# Mutations in a helical minibinder against a Nematocida SCF subunit

The binder covered a largely helical surface of its target, a subunit of an SCF E3 ubiquitin ligase complex from Nematocida, where hydrophobic patches lay among polar and charged side chains. The target sequence may represent a single domain. The 71-residue binder laid two helices across this surface.

Target sequence: MDVVTKDGTKFHLAPELFRQSVFLRHLSEEASIPSEGVHLLVDSDVFRKILVFLENHSSDPEVSEDYDAFDVMLNDFDREFVEMDNVLLFRVTSAANYLHTPLLLEICCKVIADSLKEKTTDEIKKYLAIPNDIHPKEEETAIQKEYEWIS

Starting binder sequence: SKKKLLEIFQLSSKYLRKLQKKYFGQAIEKVKEREDEDEEEKEEAIEAILKVMEKLREIEVKLYKEQIKQQ

The predicted pose of the binder on its target:
């Protein structure tokens, strides 16, 4: 299937790649896919990182929505894959959640959390300096309001 | 379709919250077990971890809001 990132970059995904994303798998099963490809709310630099992960895991069994989060054992590739700056890692984590890629999201959450176990308060706060002033109070109120109309 | 997109995002959000409770909960417990810090230092570290968790969720909400606008 063809996809288009936020910046207009096009990608072609083989089934062994897009099946790892519950979001893309669902879209691939719809009767009509746009001729230009499916538009994704992901920047192309982040999507390229995700594709590298999906290519390495292309032989993995298909994951369902009831995937259980066990303690993941990172292989050598996974350990090298997550060696990125904190900004990119946070952006990859959020895109993995948007695409619903359960294994990648679990690995990212584990890596971020493991790194925090050994850090001082000042070192942890450097993660919060990763871009833009999102004020928790204002965003929490907006989040709660957005979810009210869903339920 | 909007309804299908909302269902997918709800599933992803539930899964993220489960992962955060599992892995970030372990980080919080590790901080509580530190012997070389006083309680005020531990409380500051825990608060910082909770803010990291919230930051990850806020990024999800931004993507979700943007996707709804495209529909």
């Amino acid at each position: 299937m063809d996809v288009v990132t936020k910046d207009g970059t096009k990608f072609h995904l083989a089934p062994e790649l897009f099946r790892q994303s519950v979001f893309l798998r669902h879209l691939s099963e719809e009767a009509s896919i746009p001729s230009e490809g499916v538009h994704l709310l992901v920047d192309s630099d982040v999507f390229r990182k995700i594709l590298v992960f999906l290519e390495n895991h292309s032989s993995d069994p298909e994951v369902s929505e009831d995937y259980d989060a066990f303690d993941v054992m990172l292989n050598d590739f996974d350990r090298e894959f997550v060696e990125m700056d904190n900004v990119l890692l946070f952006r990859v984590t959020s895109a993995a959640n948007y695409l619903h890629t359960p294994l990648l999201l679990e690995i990212c959450c584990k890596v971020i959390a493991d790194s925090l176990k050994e850090k001082t308060t000042d070192e942890i706060k450097k993660y919060l300096a990763i871009p833009n002033d999102i004020h928790p109070k204002e965003e929490e109120t907006a989040i709660q309001k957005e979810y009210e109309w869903i339920s | 379709s909007k309804k299908k997109l909302l269902e997918i995002f709800q599933l992803s959000s539930k899964y993220l919250r489960k992962l955060q409770k599992k892995y970030f909960g372990q980080a919080i417990e590790k901080v509580k077990e530190r012997e070389d810090e006083d309680e005020e230092e531990k409380e500051e570290a825990i608060e910082a971890i909770l803010k990291v968790m919230e930051k990850l969720r806020e990024i999800e909400v931004k993507l979700y809001k943007e996707q709804i606008k495209q529909q």

All structures were modelled, and every statement about binding rests on a computed assessment of the interface, not on measurement. Each variant was built on and compared with the template, the best design up to that point. Mutations always refer to the binder.

## 1. Y23L

Tyr23, in the binder's first helix, lay against target Glu106, Cys109 and Lys110 and hydrogen-bonded to Glu106 and the Phe70 backbone. Were the binder to take on Y23L, the predicted result would be a loss of binding. Leucine kept only the Cys109 and Lys110 contacts, suggesting that tyrosine's reach and hydroxyl mattered.

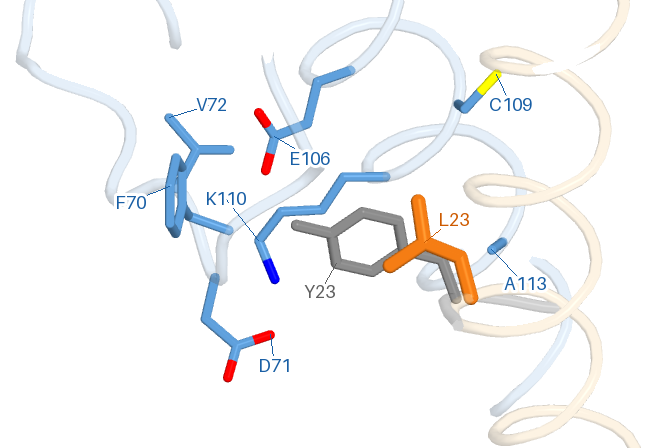
Y23L near target Phe70, Glu106, Cys109 and Lys110, with the old side chain gray, the new one orange and target residues blue. Dashes in these pictures mark polar contacts in a single prediction; the description keeps to bonds found in a majority of the models.

## 2. S12N

Ser12 of the first helix hydrogen-bonded to target His100 and the Asn97 backbone. After S12N, the binder was expected to bind about as before. Asparagine preserved these bonds and added one to the Asn97 side chain, while the pose shifted. Extra hydrogen bonding apparently brought no net benefit.

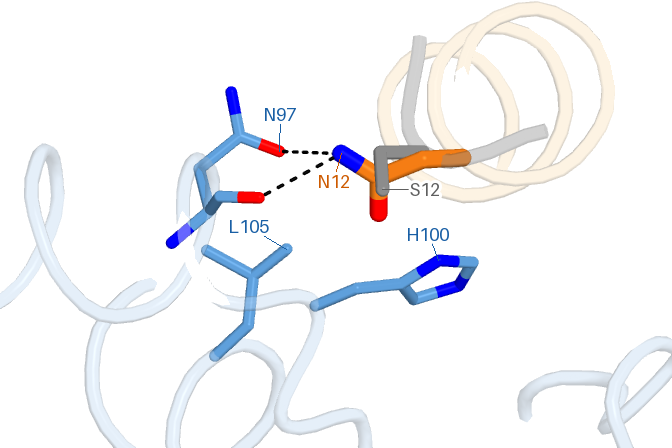
S12N with target Asn97, His100 and Leu105.

## 3. I59V

Ile59, in the second helix, rested on target Ser94. For I59V, computed binding was steady. The shorter valine only grazed target Ser94 and Asn132, so close packing here probably contributed little.

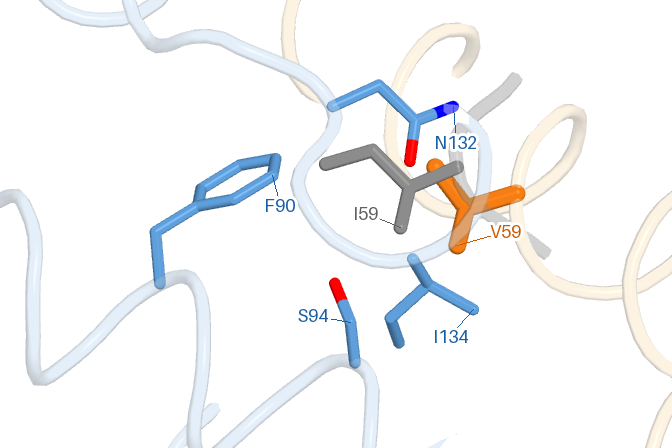
I59V with target Phe90, Ser94, Asn132 and Ile134.

## 4. L6D

Leu6 of the first helix had no persistent target contact. Introducing L6D was predicted to leave binding intact. Aspartate also stayed clear of the target, which may explain why the charge was tolerated.

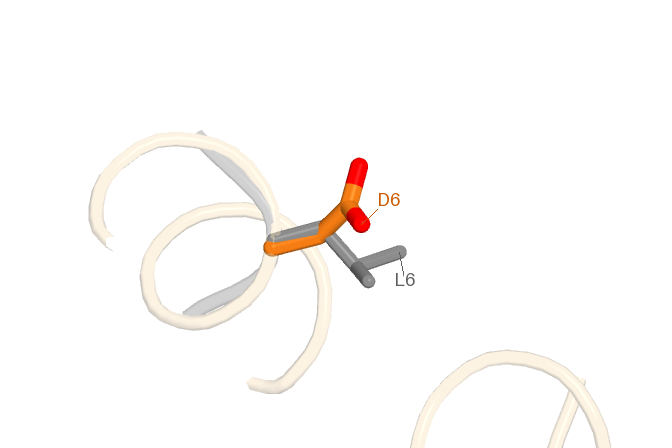
L6D, with the old binder laid onto the new pose and no target residue close enough to draw.

## 5. I49K

Ile49, in the second helix, sat against target Leu116 and Ile124. In the models, the I49K mutant looked like a step backward. Lysine retained Leu116 but lost Ile124, and its charged tip was probably a poor match for this aliphatic patch.

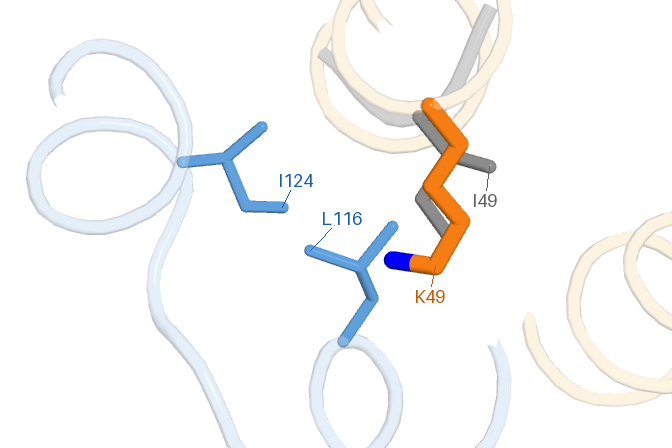
I49K with target Leu116 and Ile124.

## 6. Y23K

Y23K replaced the tyrosine that linked target Phe70, Glu106, Cys109 and Lys110. Were the binder to adopt it, binding would be expected to weaken. Lysine formed a salt bridge with target Glu106 and touched Lys110, but gave up Phe70 and Cys109; binder Lys22 also lost its salt bridge to target Asp71. Neither leucine's hydrophobicity nor lysine's charge seemed to replace a ring offering both packing and hydrogen bonding.

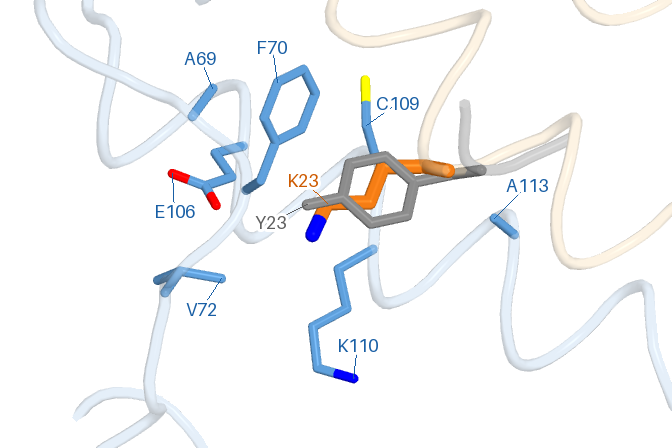
Y23K with target Phe70, Glu106, Cys109 and Lys110.

## 7. K4L

Lys4, near the binder's N-terminus, leaned on target His26. After K4L, predicted binding was essentially unchanged. Leucine touched target His26 and Glu30, suggesting that this edge of the interface did not need a positive charge.

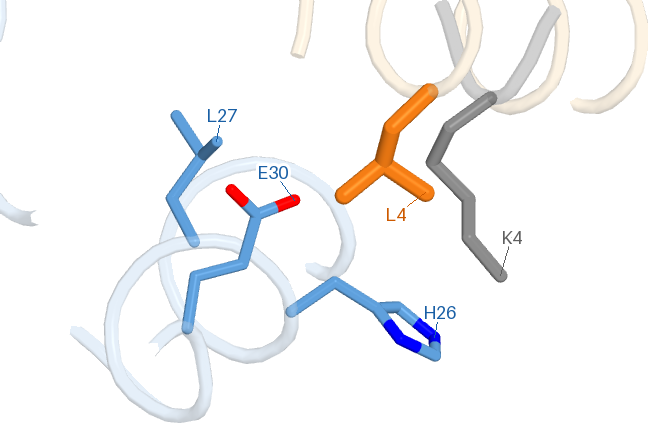
K4L with target His26, Leu27 and Glu30.

## 8. I49Y

I49Y put an aromatic ring in place of the isoleucine contacting target Leu116 and Ile124. For this variant, computed binding was lower. Tyrosine touched Leu116 and hydrogen-bonded to its backbone but, like lysine, lost Ile124. Binder Phe24 also lost target Leu116. The patch appeared to prefer a compact, branched hydrophobe.

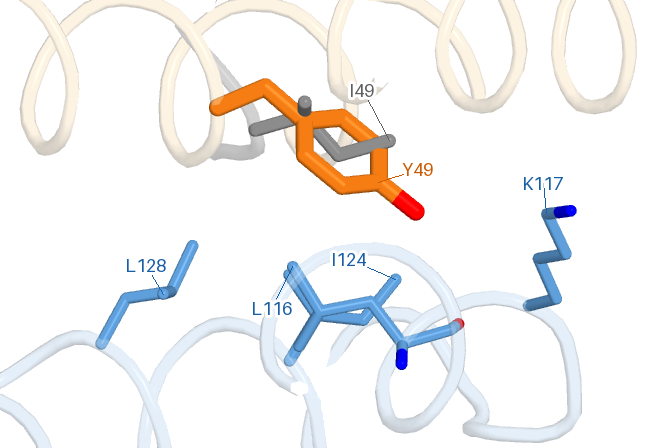
I49Y with target Leu116, Lys117, Ile124 and Leu128.

## 9. A27Y

Ala27 of the first helix made only glancing contact with target Ala113 and Lys117. Introducing A27Y was predicted to lower binding. Tyrosine reached target Leu116 and Lys117 and bonded to the Leu116 backbone. However, binder Lys30 and Arg34 lost interactions with target Lys117, and binder Tyr23 lost its bond to target Phe70. The bulky ring may have displaced its neighbours.

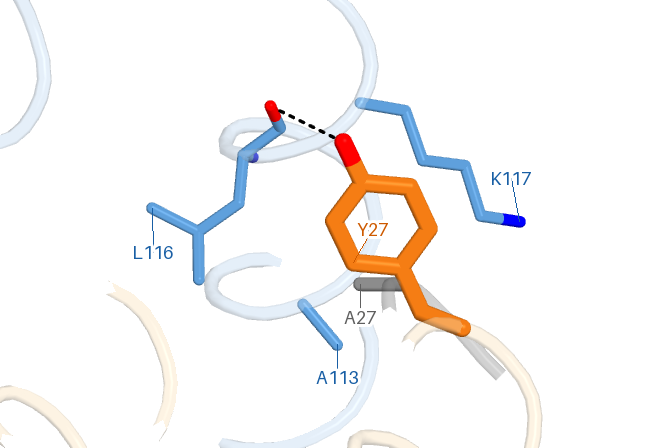
A27Y with target Ala113, Leu116 and Lys117.

## 10. L19P

Leu19, midway along the first helix, nestled among target Ala69, Leu105, Glu106 and Cys109. The L19P mutant looked like a large step backward in predicted binding. Proline kept only Glu106 and Cys109, the pose shifted, and the binder's N-terminal contacts were rearranged. Lacking a backbone amide hydrogen, proline probably distorted the helix as well as removing hydrophobic packing.

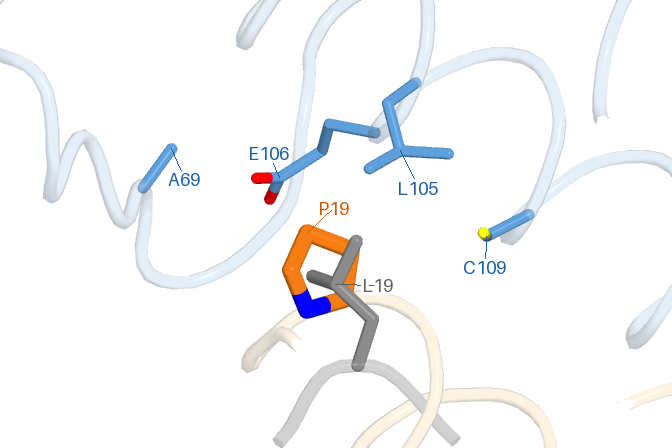
L19P with target Ala69, Leu105, Glu106 and Cys109.

## 11. K55Y

Lys55, in the second helix, lay along target Phe90 and Ile130 and hydrogen-bonded to the backbones of Leu128 and Ile130. Were the binder to carry K55Y, no real change in binding would be predicted. Tyrosine kept only packing against Ile130, so the lysine's bonds were either dispensable or offset by contacts gained elsewhere.

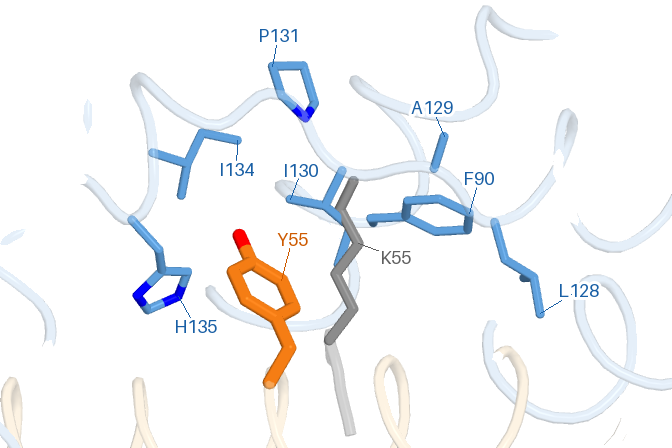
K55Y with target Phe90, Leu128 and Ile130.

## 12. S12A

S12A removed the serine hydroxyl that bonded to target His100 and the Asn97 backbone. After this mutation, the binder was predicted to bind more tightly, and the variant became the template. Alanine simply rested against His100. Together with S12N, this suggested that polar groups here barely repaid the cost of shedding water; alanine also favors helix formation.

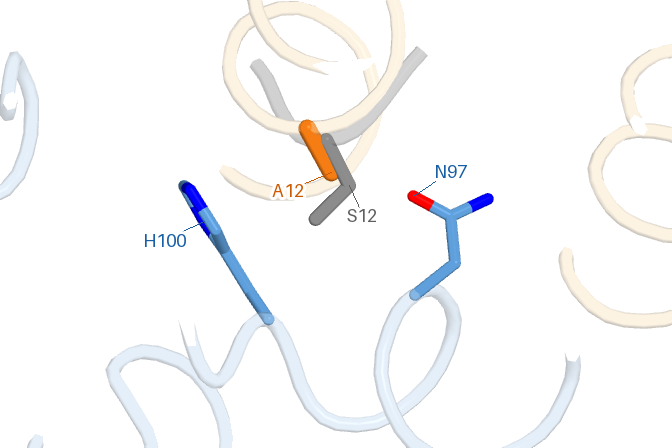
S12A with target Asn97 and His100.

## 13. Y15P

Tyr15 of the first helix contacted target Tyr67, Asp68, Ala69, Pro102 and Leu105 and hydrogen-bonded to the Pro102 backbone. For Y15P, modelled binding was lower. Proline merely brushed target Glu65 and Tyr67. Loss of the ring and strain in the helix were both plausible causes, and this variant could not separate them.

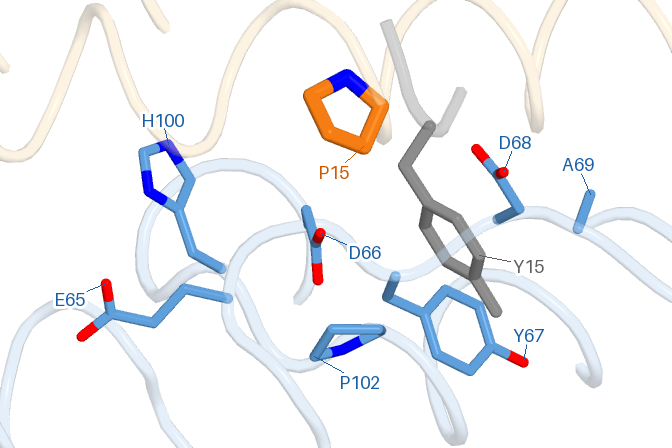
Y15P with target Glu65, Tyr67, Asp68, Ala69 and Pro102.

## 14. E60L

In the template, Glu60 of the second helix lay against target Asn97 without a hydrogen bond. Introducing E60L was predicted to raise binding, and it was carried forward with S12A. Leucine kept the Asn97 contact, while binder Tyr64 gained target Phe23 and binder Gln67 bonded to the backbone of target His39. Replacing an unpaired carboxylate with a nonpolar group probably made this spot easier to bury.

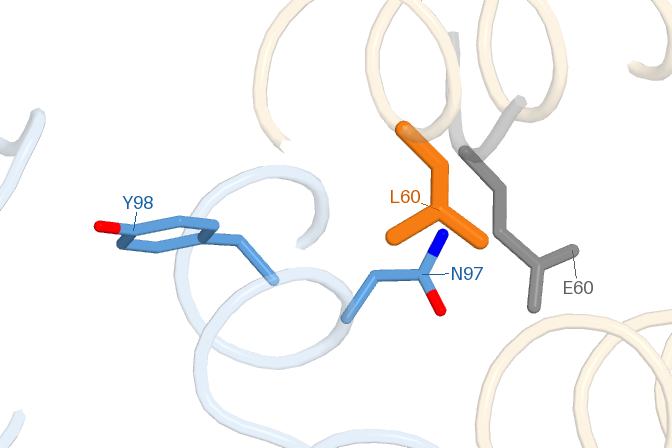
E60L with target Asn97 and Tyr98.

## 15. K30E

Lys30, late in the first helix, ran alongside target Lys117. In the predictions, the K30E mutant looked neither better nor worse. Glutamate kept the contact and added a salt bridge, but such a pair may gain little if water competes for both charges.

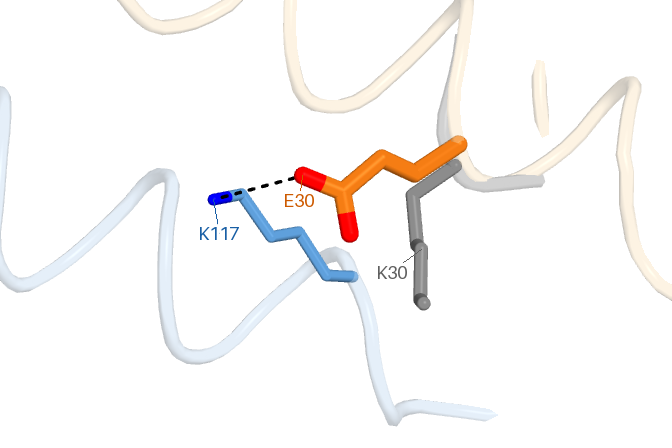
K30E with target Lys117.

## 16. A45G/V52F/R57L

These mutations all lay in the second helix. The Ala45 backbone hydrogen-bonded to target Thr121, Val52 touched target Tyr127 and Leu128, and Arg57 had no stable target contact. Were the binder to take on A45G/V52F/R57L, the predicted result would be improved binding, and this variant became the template.

Phe52 reached into a hydrophobic cluster of target Phe90, Ile112, Leu128 and Ile130. Gly45 only skimmed target Thr121 and Ile124, and Leu57 remained out of contact. Better filling by phenylalanine was a plausible explanation, but no variant isolated any of these mutations, so none could be credited alone.

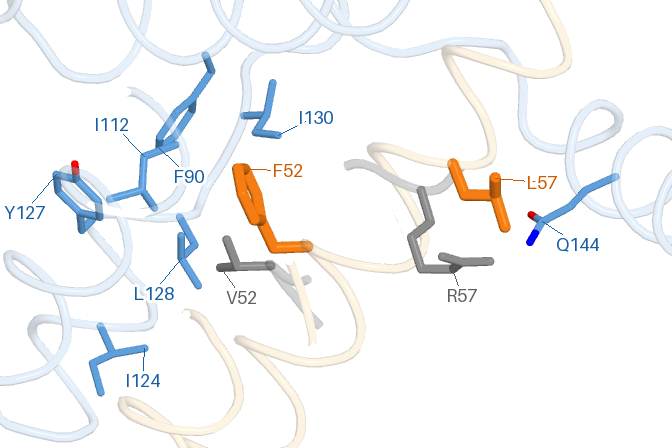
V52F/R57L with target Phe90, Ile112, Tyr127, Leu128 and Ile130.

## 17. E58Q

Glu58 of the second helix made no lasting target contact in this template. After E58Q, the binder was expected to bind much as before. Glutamine only just reached target Glu139 and Ala142, probably too loosely for the loss of charge to matter.

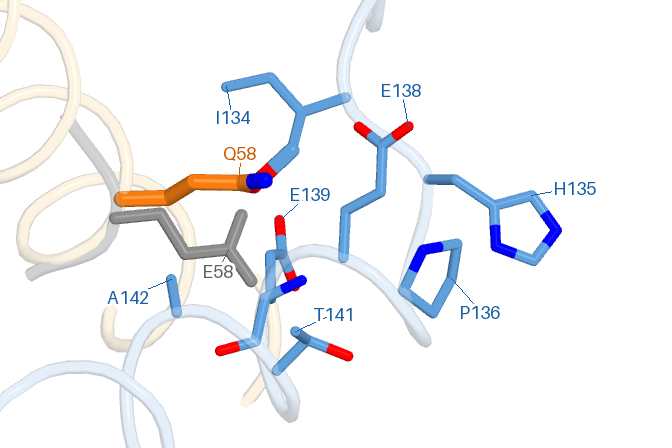
E58Q with target Ile134, Glu139 and Ala142.

## 18. K4L

In the current template, binder Lys4 touched target His26 and Glu30. For K4L in this background, computed binding was steady. Leucine made the same contacts, consistent with the tolerance seen in variant 7.

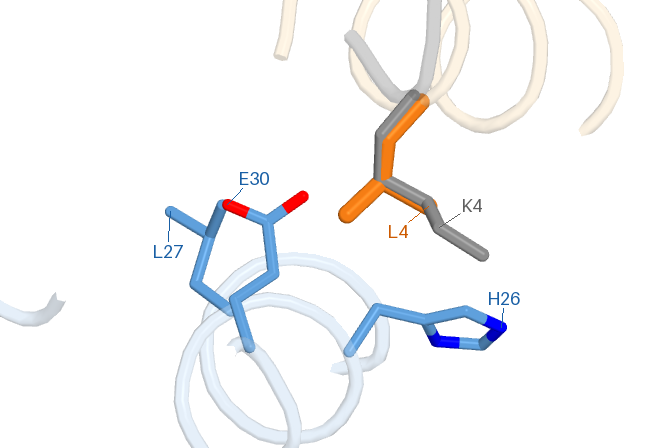
K4L with target His26, Leu27 and Glu30.

## The resulting design and the target's preferences

The best design was variant 16, carrying S12A/A45G/V52F/R57L/E60L. Its predicted binding was far better than that of the starting binder, and its interface was modelled with confidence.

Final binder sequence: SKKKLLEIFQLASKYLRKLQKKYFGQAIEKVKEREDEDEEEKEEGIEAILKFMEKLLEILVKLYKEQIKQQ

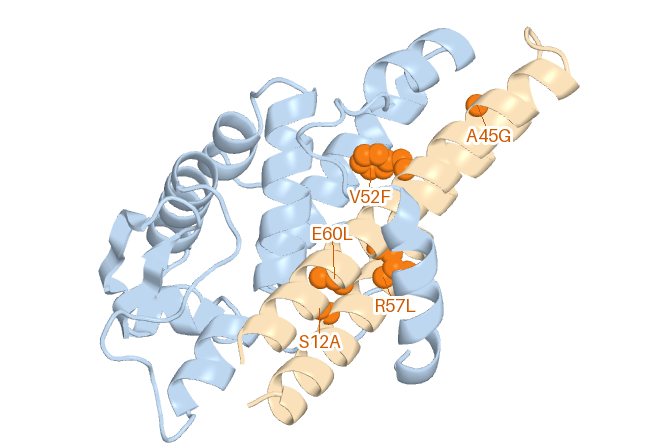
The final complex, with the target pale blue, the binder pale orange and side chains that differ from the start as orange spheres.

On the binder's first helix, the predictions favored Tyr15 against target Pro102 and Leu105, Leu19 against target Leu105 and Cys109, and Tyr23, which combined ring packing with a hydrogen bond to target Glu106. Positions 15 and 19 were challenged only with proline, so other side chains there remained untested. Small residues were preferred at position 12, facing target His100, and at position 27, beside target Leu116.

On the second helix, the predictions favored nonpolar side chains: a branched aliphatic at position 49 against target Leu116, leucine at 60 against target Asn97 and, with the caveat that it arrived alongside other mutations, phenylalanine at 52 in the cluster around target Phe90. Binder positions 4, 6, 30, 55, 58 and 59 tolerated the substitutions tried.

The predictions disfavored proline in the first helix, a bulky ring at 27, lysine or tyrosine at 49, and leucine or lysine at 23. A new hydrogen bond or salt bridge from the mutated residue never sufficed to improve predicted binding; the models instead favored well-fitted nonpolar packing along intact helices.